Mutating a nanobody against a Thermofilum DUF2250 protein

The target was a DUF2250 domain-containing protein from Thermofilum, possibly a single domain of it.

Target sequence: MEELEKILKRNDAESTLILDVLRALTVFGGSLWLSELGDAISRVRLGETGYVFDEKAVLKALKKLSSLGVVSLEEKVRASDKASGEKDFLIRLVSEEARRLLLGDPVINNYYSSIAKQGF

Starting nanobody sequence: QVQLQESGGGLVQAGGSLRLSCAASGNDDHIALMGWYRQAPGKERELVASIDDEDGGFYADSVKGRFTISRDNAKNTVYLQMNSLKPEDTAVYYCAAFVLLRSSGGSRPGILEPYWGQGTQVTVSS

Folding the sequences together gives this model.
């Protein structure tokens, strides 16, 4: 937990990606497939990430979050257009303390406010 | 389909208190966030307070320490306790619920859909 807080204070590309991963997980019900993550981050950031989604960088961030006990990663088969399904990674937010760090996050709040304005 | 009903608005003197209620009905879907927004005449609707599905609360800076958002045990009614009211709190207050509609398949996350109440007027006189 203390280690995650130190990472998030750095304000560099890796820490921004880690925070965006946590934001997407928070907004989208605590779990996402790896294949969903890029779209989820883009939607939460309203298309304004300031970086290109790079799967290798994302996997590195997820492995770091997993090593800190913040997320779990499980290789599973999900439904797809293939009869046998498709291998993917299921990402789950498992740290209550990390969840609490995202309370009041301005990016998440801005996303909800943007959705709110579409209704008017 | 979520239906939201606000109550508890009214006229109050500065320094007074009001408690707003928002009852959600008509839906088994996952409500990811409920909140209160307000709109003063000539201004855009703004977030006042929100509460997530784990009862975590968020507050706009202008209301911190004065307003408290909470939810009942059944998770279908949200309250906004408004203390130390100021004339600048005068607005129509809207309850919002953001429902997460999950998709099947792996490459598309769910969709958040907003639902709104009809609004309740809060007027704070000096």
């Amino acid at each position: 937990m203390e280690e995650l807080e130190k990472i998030l204070k750095r304000n560099d590309a890796e820490s921004t990606l880690i925070l965006d991963v946590l934001r997407a997980l928070t907004v989208f019900g605590g779990s996402l497939w790896l294949s969903e993550l890029g779209d989820a981050i883009s939607r939460v950031r309203l298309g304004e990430t300031g970086y290109v989604f790079d799967e290798k960088a994302v996997l590195k961030a997820l492995k770091k979050l997993s090593s800190l006990g913040v997320v779990s990663l499980e290789e599973k088969v999900r439904a797809s257009d293939k009869a046998s399904g498709e291998k993917d990674f299921l990402i789950r937010l498992v740290s209550e303390e990390a969840r609490r760090l995202l309370l009041g996050d301005p990016v998440i709040n801005n996303y909800y406010s943007s959705i709110a304005k579409q209704g008017f | 389909q979520v239906q939201l009903q606000e109550s508890g608005g009214g006229l109050v003197q500065a320094g007074g208190s009001l408690r707003l209620s928002c009852a959600a009905s008509g839906n088994d879907d996952h409500i990811a966030l409920m909140g209160w927004y307000r709109q003063a005449p000539g201004k855009e609707r703004e977030l006042v307070a929100s509460i997530d599905d784990e009862d975590g609360g968020f507050y706009a800076d202008s209301v911190k320490g004065r307003f408290t958002i909470s939810r009942d045990n059944a998770k279908n009614t949200v309250y906004l306790q408004m203390n130390s009211l100021k004339p600048e709190d005068t607005a129509v207050y809207y309850c919002a619920a953001f429902v997460l509609l999950r998709s099947s398949g792996g490459s598309r996350p769910g969709i958040l859909e907003p639902y709104w109440g009809q609004g309740t007027q809060v007027t704070v006189s000096s």

The site took in helical residues such as Glu36, Arg43, Arg99 and Tyr112, strand residues such as Ser31 and Leu32, and loops carrying Phe28 and Ala79 to Asp81. Numbering ran sequentially along each chain, without an antibody scheme. Every structure and outcome here was predicted, and none was measured. The starting nanobody, which had no reliable placement on the target, served as the first parent sequence.

The first mutant, p.Leu112Val in CDR3, ranked higher and became the parent sequence. The nanobody now had a defined position, with its Val112 against target Tyr111 and Tyr112. The shorter side chain may have fitted more easily beside these rings, although there were no dependable leucine contacts for comparison.

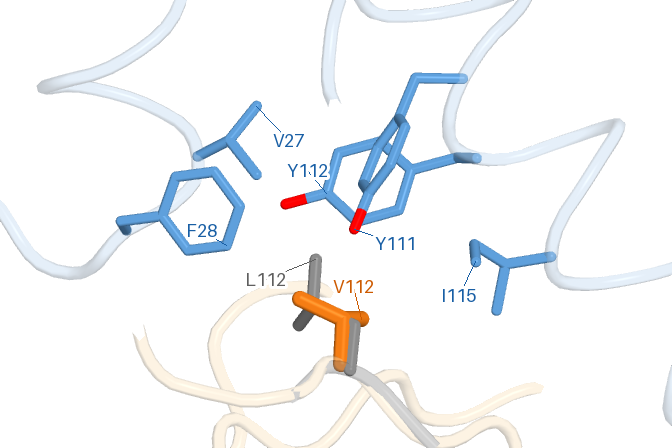
Mutation p.Leu112Val, old side chain gray and new orange, with target Val27, Phe28, Tyr111, Tyr112 and Ile115 in blue. The close-ups each come from a single predicted structure, whose polar contacts are dashed; the description keeps to bonds found in a majority of the models.

Next, p.Phe58Glu + p.Gly106Tyr + p.Gly110Arg ranked higher, and all three mutations were kept. In CDR2, Glu58 retained the phenylalanine's contact with target Gly104 and added a hydrogen bond to its backbone. In CDR3, Gly106 had only grazed target Ala79, whereas Tyr106 lay along Ala79, Ser80 and Asp81. Binder Arg110 traded the glycine's backbone hydrogen bond to target Arg43 for packing against Phe28 and Leu32, a hydrogen bond to the Ser31 backbone and a salt bridge with Glu36. Replacing the glycines plausibly filled empty space, but this mutant could not apportion credit.

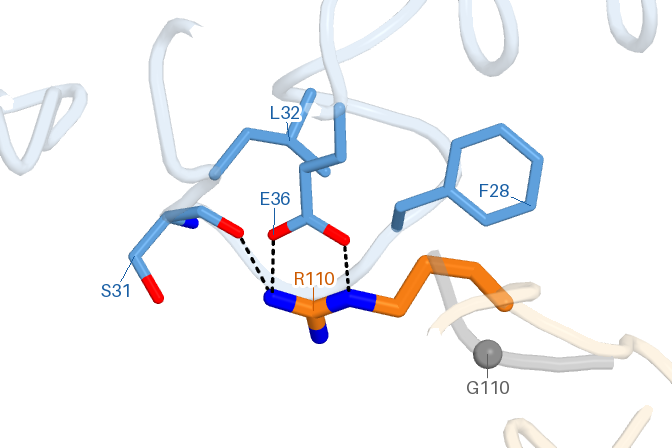
Mutation p.Gly110Arg with target Phe28, Ser31, Leu32 and Glu36.

With p.Leu100Phe in CDR3, the design ranked far lower. Binder Leu100 had rested against target Phe28, and the mutant could not be placed reliably. A rigid aromatic ring was probably too bulky for that spot, despite being hydrophobic.

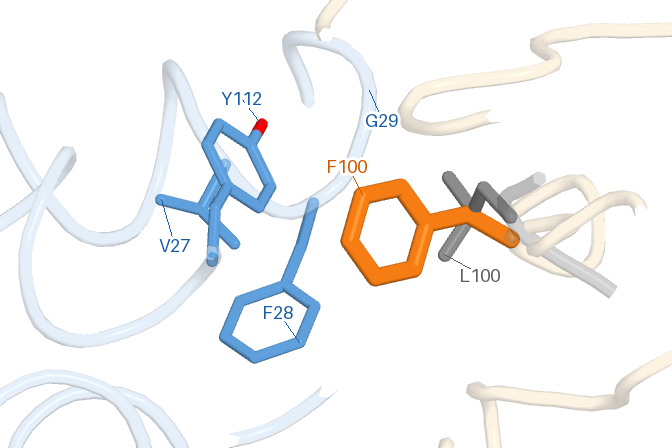
Mutation p.Leu100Phe with target Val27, Phe28, Gly29 and Tyr112.

The mutant p.Gly56Leu + p.Leu100Val ranked about level with the parent sequence, which was retained. In CDR2, Gly56 had brushed target Leu103, while Leu56 leaned on target Arg100. Binder Val100 still met target Phe28, suggesting that a smaller aliphatic group could serve there. Elsewhere, binder Asp53 gained a salt bridge with target Arg99 and binder Val112 reached target Ile115, with no net benefit.

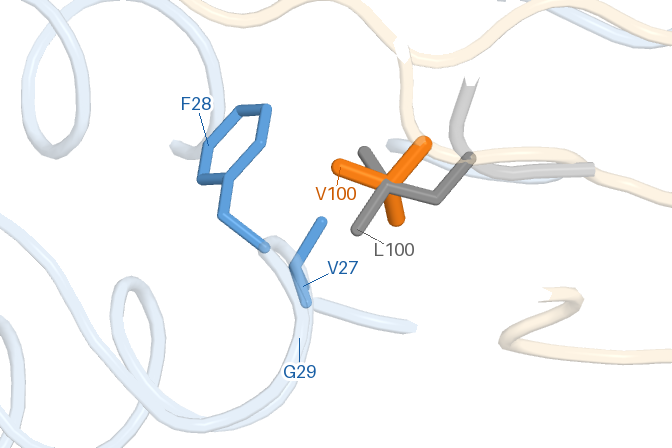
Mutation p.Leu100Val with target Val27, Phe28 and Gly29.

The CDR3 pair p.Phe98Ser + p.Leu100Asp ranked lower. Binder Phe98 had sat against target Tyr112, Ile115 and Ala116, and Leu100 against target Phe28. The nanobody now adopted a different pose, with Ser98 hydrogen-bonded to the backbone of target Val27 and Asp100 to target Ser31. These polar bonds apparently did not repay the lost hydrophobic packing.

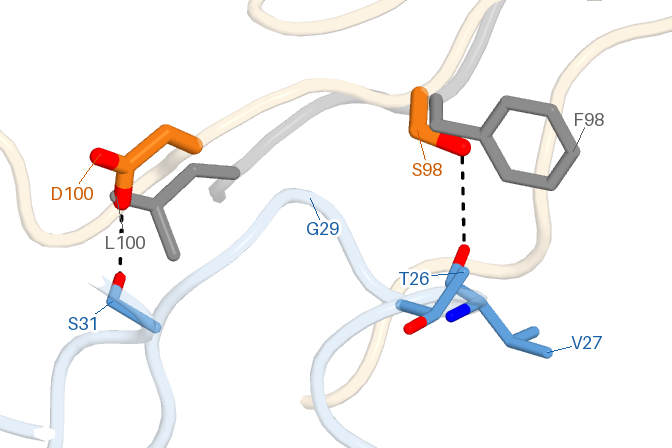
Mutations p.Phe98Ser + p.Leu100Asp, the old binder overlaid on the new pose, with target Thr26, Val27, Gly29 and Ser31.

Also in CDR3, p.Pro109Thr + p.Ile111Leu ranked far lower and left the placement uncertain. Neither original residue had held a steady contact with the target, so the contacts did not explain the fall. An effect on loop shape was possible, but could not be assigned to either mutation.

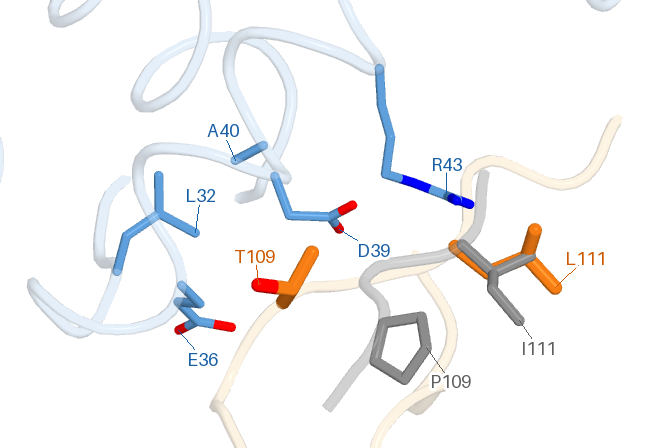
Mutations p.Pro109Thr + p.Ile111Leu overlaid on the earlier pose, with target Leu32, Glu36, Asp39, Ala40 and Arg43.

On its own, p.Tyr106Leu ranked far lower. The binder's tyrosine had covered the target loop from Ala79 to Asp81, and with leucine no trustworthy complex emerged. This rather polar loop may have suited a flat ring bearing a hydroxyl better than a branched aliphatic group.

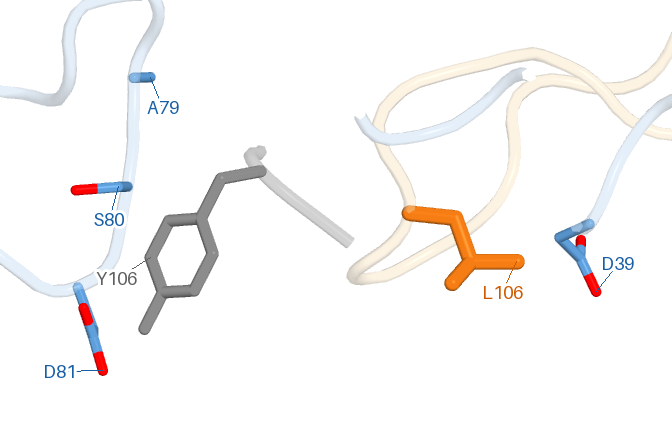
Mutation p.Tyr106Leu overlaid on the earlier pose, with target Asp39, Ala79, Ser80 and Asp81.

Combining p.Tyr106Gly + p.Ile111Ser gave a mutant that ranked far lower, with no settled position. It removed the ring that had met target Ala79 to Asp81, along with an isoleucine lacking any lasting target contact. This agreed with a role for binder Tyr106, though the serine could have contributed.

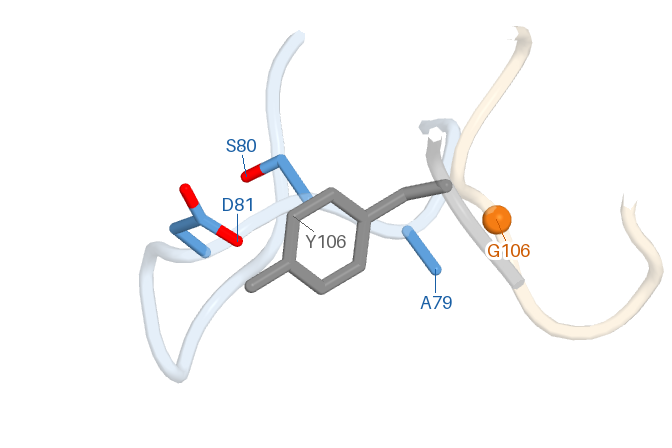
Mutation p.Tyr106Gly with target Ala79, Ser80 and Asp81.

The p.Arg110Leu mutant ranked lower. Binder Leu110 kept contact with target Phe28, reached Ala40 and Arg43, and hydrogen-bonded to Arg43 through its own backbone, while binder Val112 picked up target Ile115. However, the arginine's salt bridge to target Glu36, hydrogen bond to Ser31 and packing against Leu32 were gone. A long, charged side chain seemed the better match for this mixed surface.

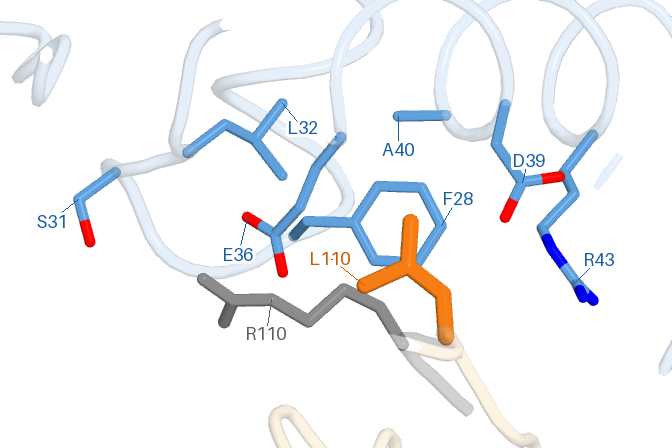
Mutation p.Arg110Leu with target Phe28, Ser31, Leu32, Glu36, Ala40 and Arg43.

With p.Phe98Leu alone, the nanobody ranked far lower and could no longer be positioned with confidence. Leucine preserved hydrophobicity, but presumably lacked the breadth with which the binder's phenyl ring had spanned target Tyr112, Ile115 and Ala116.

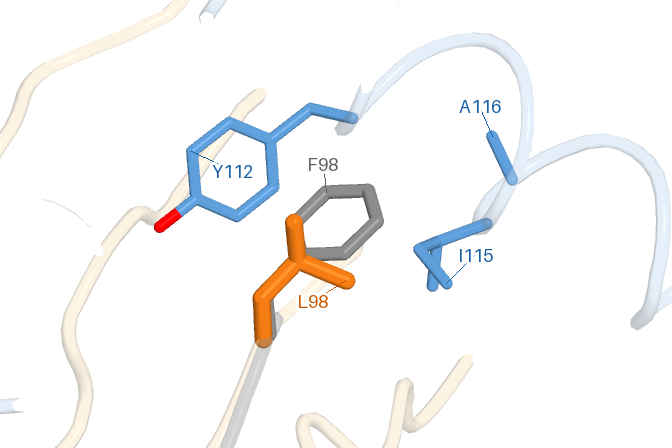
Mutation p.Phe98Leu overlaid on the earlier pose, with target Tyr112, Ile115 and Ala116.

The ranking was essentially unchanged by p.Ile111Tyr, which was not kept. Binder Ile111 had made no persistent target contact, and the tyrosine only skimmed target Phe28 and Arg43. There appeared to be room for a ring here, but little for it to grip.

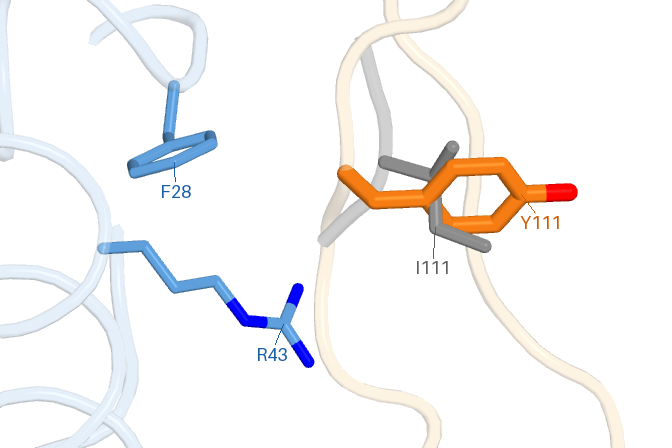
Mutation p.Ile111Tyr with target Phe28 and Arg43.

The triple mutant p.Asp52Asn + p.Gly56Ser + p.Phe98Leu ranked far lower and yielded no dependable pose. In CDR2, Asp52 and Gly56 had made only glancing contact with target Leu103. Since p.Phe98Leu had caused a large drop alone, it was probably sufficient here, and the CDR2 mutations did not rescue it.

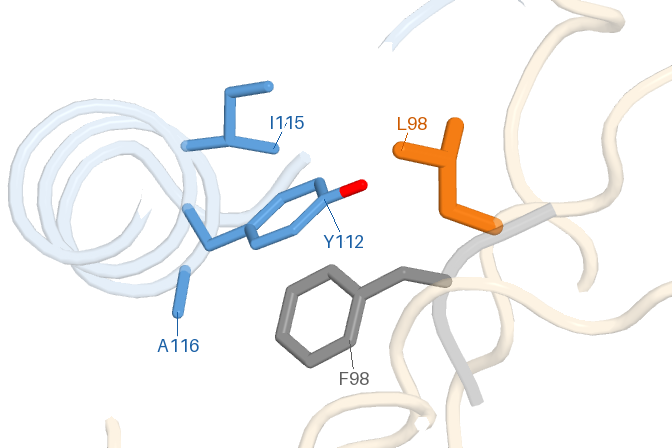
Mutation p.Phe98Leu with target Tyr112, Ile115 and Ala116.

Then p.Val112Tyr ranked far lower than the parent sequence. Binder Val112 had been tucked against target Phe28 and Tyr111, and with tyrosine the placement became unreliable. Together with the starting leucine, this suggested a space that preferred a compact side chain.

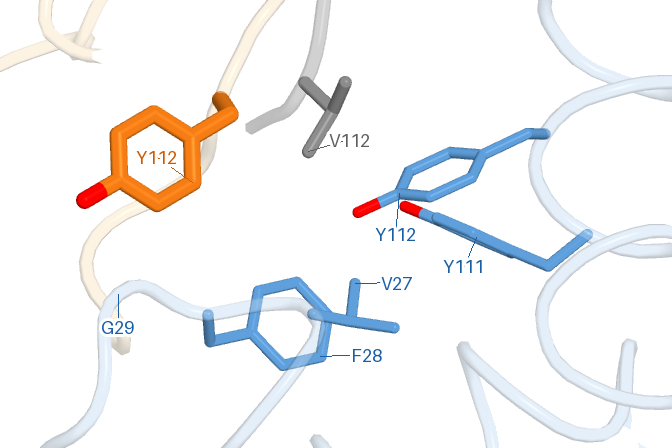
Mutation p.Val112Tyr with target Val27, Phe28, Gly29, Tyr111 and Tyr112.

The pair p.Glu54Val + p.Pro109Thr ranked higher and became the parent sequence. In CDR2, Glu54 had lain against target Arg99 but close to the like charge of Glu96. Val54 kept the Arg99 contact and formed a backbone hydrogen bond to target Arg100, probably with less repulsion. Binder Thr109 lightly met target Asp39 and Arg43, where proline had had no steady partner, and binder Arg108 gained packing against target Glu36. Neither mutation was tested alone, but the threonine, earlier part of a much poorer mutant, was evidently acceptable in this combination.

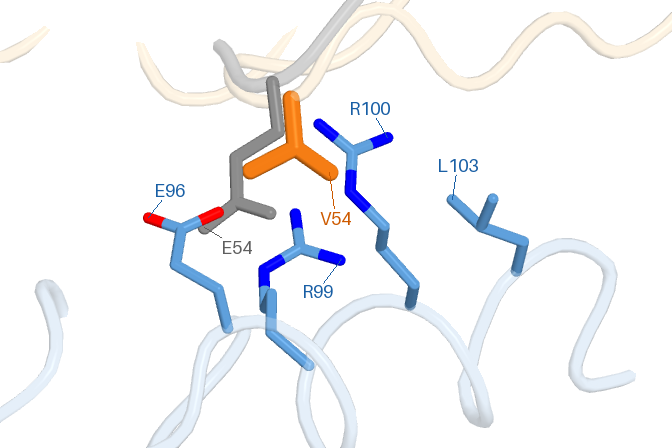
Mutation p.Glu54Val with target Glu96, Arg99, Arg100 and Leu103.

In CDR1, p.Ala32Val ranked higher and was carried forward. Alanine had grazed target Val27 and Tyr112, and valine added only a light touch on Gly29. Elsewhere, binder His30 settled against target Gly29, and binder Glu58 gained packing and a hydrogen bond with target Asn109. Binder Arg110 lost its hydrogen bonds to the backbones of target Phe28 and Ser31, and its contact with Leu32. The benefit may have come from a readjustment across the interface more than from the valine's own contacts.

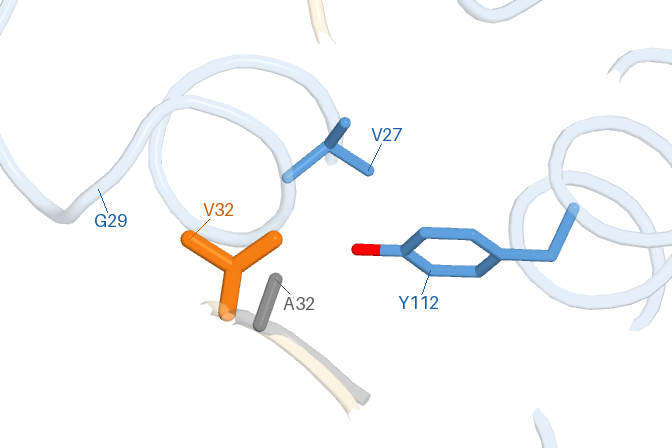
Mutation p.Ala32Val with target Val27, Gly29 and Tyr112.

The mutant p.His30Ser + p.Leu101Val ranked lower. Binder Ser30 lost the histidine's contact with target Gly29, while CDR3 position 101 had no stable target contact before or after. Binder Glu58 stopped packing against target Asn109, and the salt bridge to target Glu36 passed from binder Arg108 to Arg110. New packing of binder Arg110 with target Leu32 and binder Val112 with target Tyr111 did not compensate. Losing the histidine was a plausible cause, but it was not isolated.

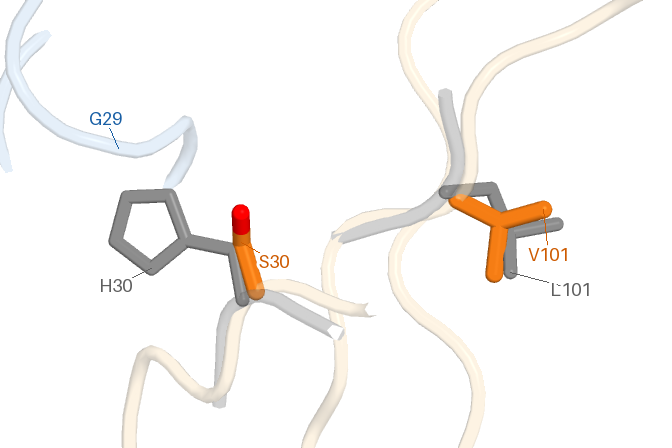
Mutations p.His30Ser + p.Leu101Val with target Gly29.

The best design overall carried p.Ala32Val + p.Glu54Val + p.Phe58Glu + p.Gly106Tyr + p.Pro109Thr + p.Gly110Arg + p.Leu112Val. It ranked far higher than the start, and its interface was predicted with confidence.

Final sequence: QVQLQESGGGLVQAGGSLRLSCAASGNDDHIVLMGWYRQAPGKERELVASIDDVDGGEYADSVKGRFTISRDNAKNTVYLQMNSLKPEDTAVYYCAAFVLLRSSGYSRTRIVEPYWGQGTQVTVSS

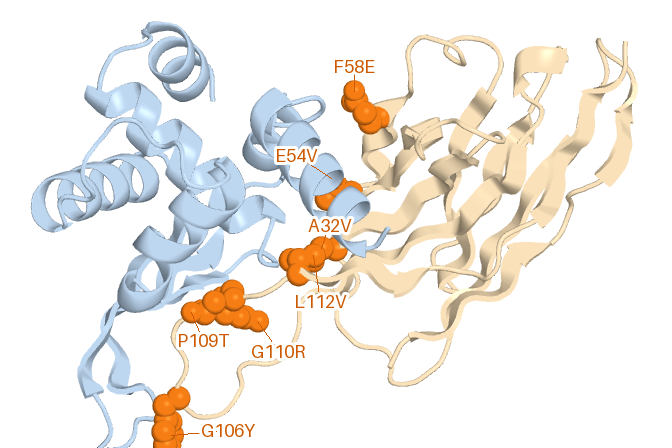
The whole final complex, target pale blue and binder pale orange, with side chains that differ from the start as orange spheres.

The predictions favored a closely fitted hydrophobic center in CDR3: phenylalanine at binder position 98 against target Tyr112, Ile115 and Ala116, leucine or perhaps valine at 100 against target Phe28, and a compact valine at 112 against target Phe28 and Ile115. Binder Leu33 and framework residues Tyr37, Arg45 and Trp116 extended this patch over target Tyr112, Ala116 and Phe120, although they were never varied.

Around that center, the predictions favored tyrosine at binder position 106 along target Ala79 to Asp81, and arginines at 108 and 110 near target Glu36, with Arg108 holding the final salt bridge and Thr109 lying against target Arg43. In CDR2, the preferred design placed Asp53 and an uncharged Val54 at target Arg99, and a hydrogen-bonding Glu58 at target Asn109. In CDR1, it combined Val32 with His30 against target Gly29. The changes to avoid in the binder, by these predictions, were aromatic bulk at 100 or 112, loss of the ring at 98 or 106, polar residues at 98 and 100 together, leucine at 110 and, more tentatively, a negative charge beside target Glu96.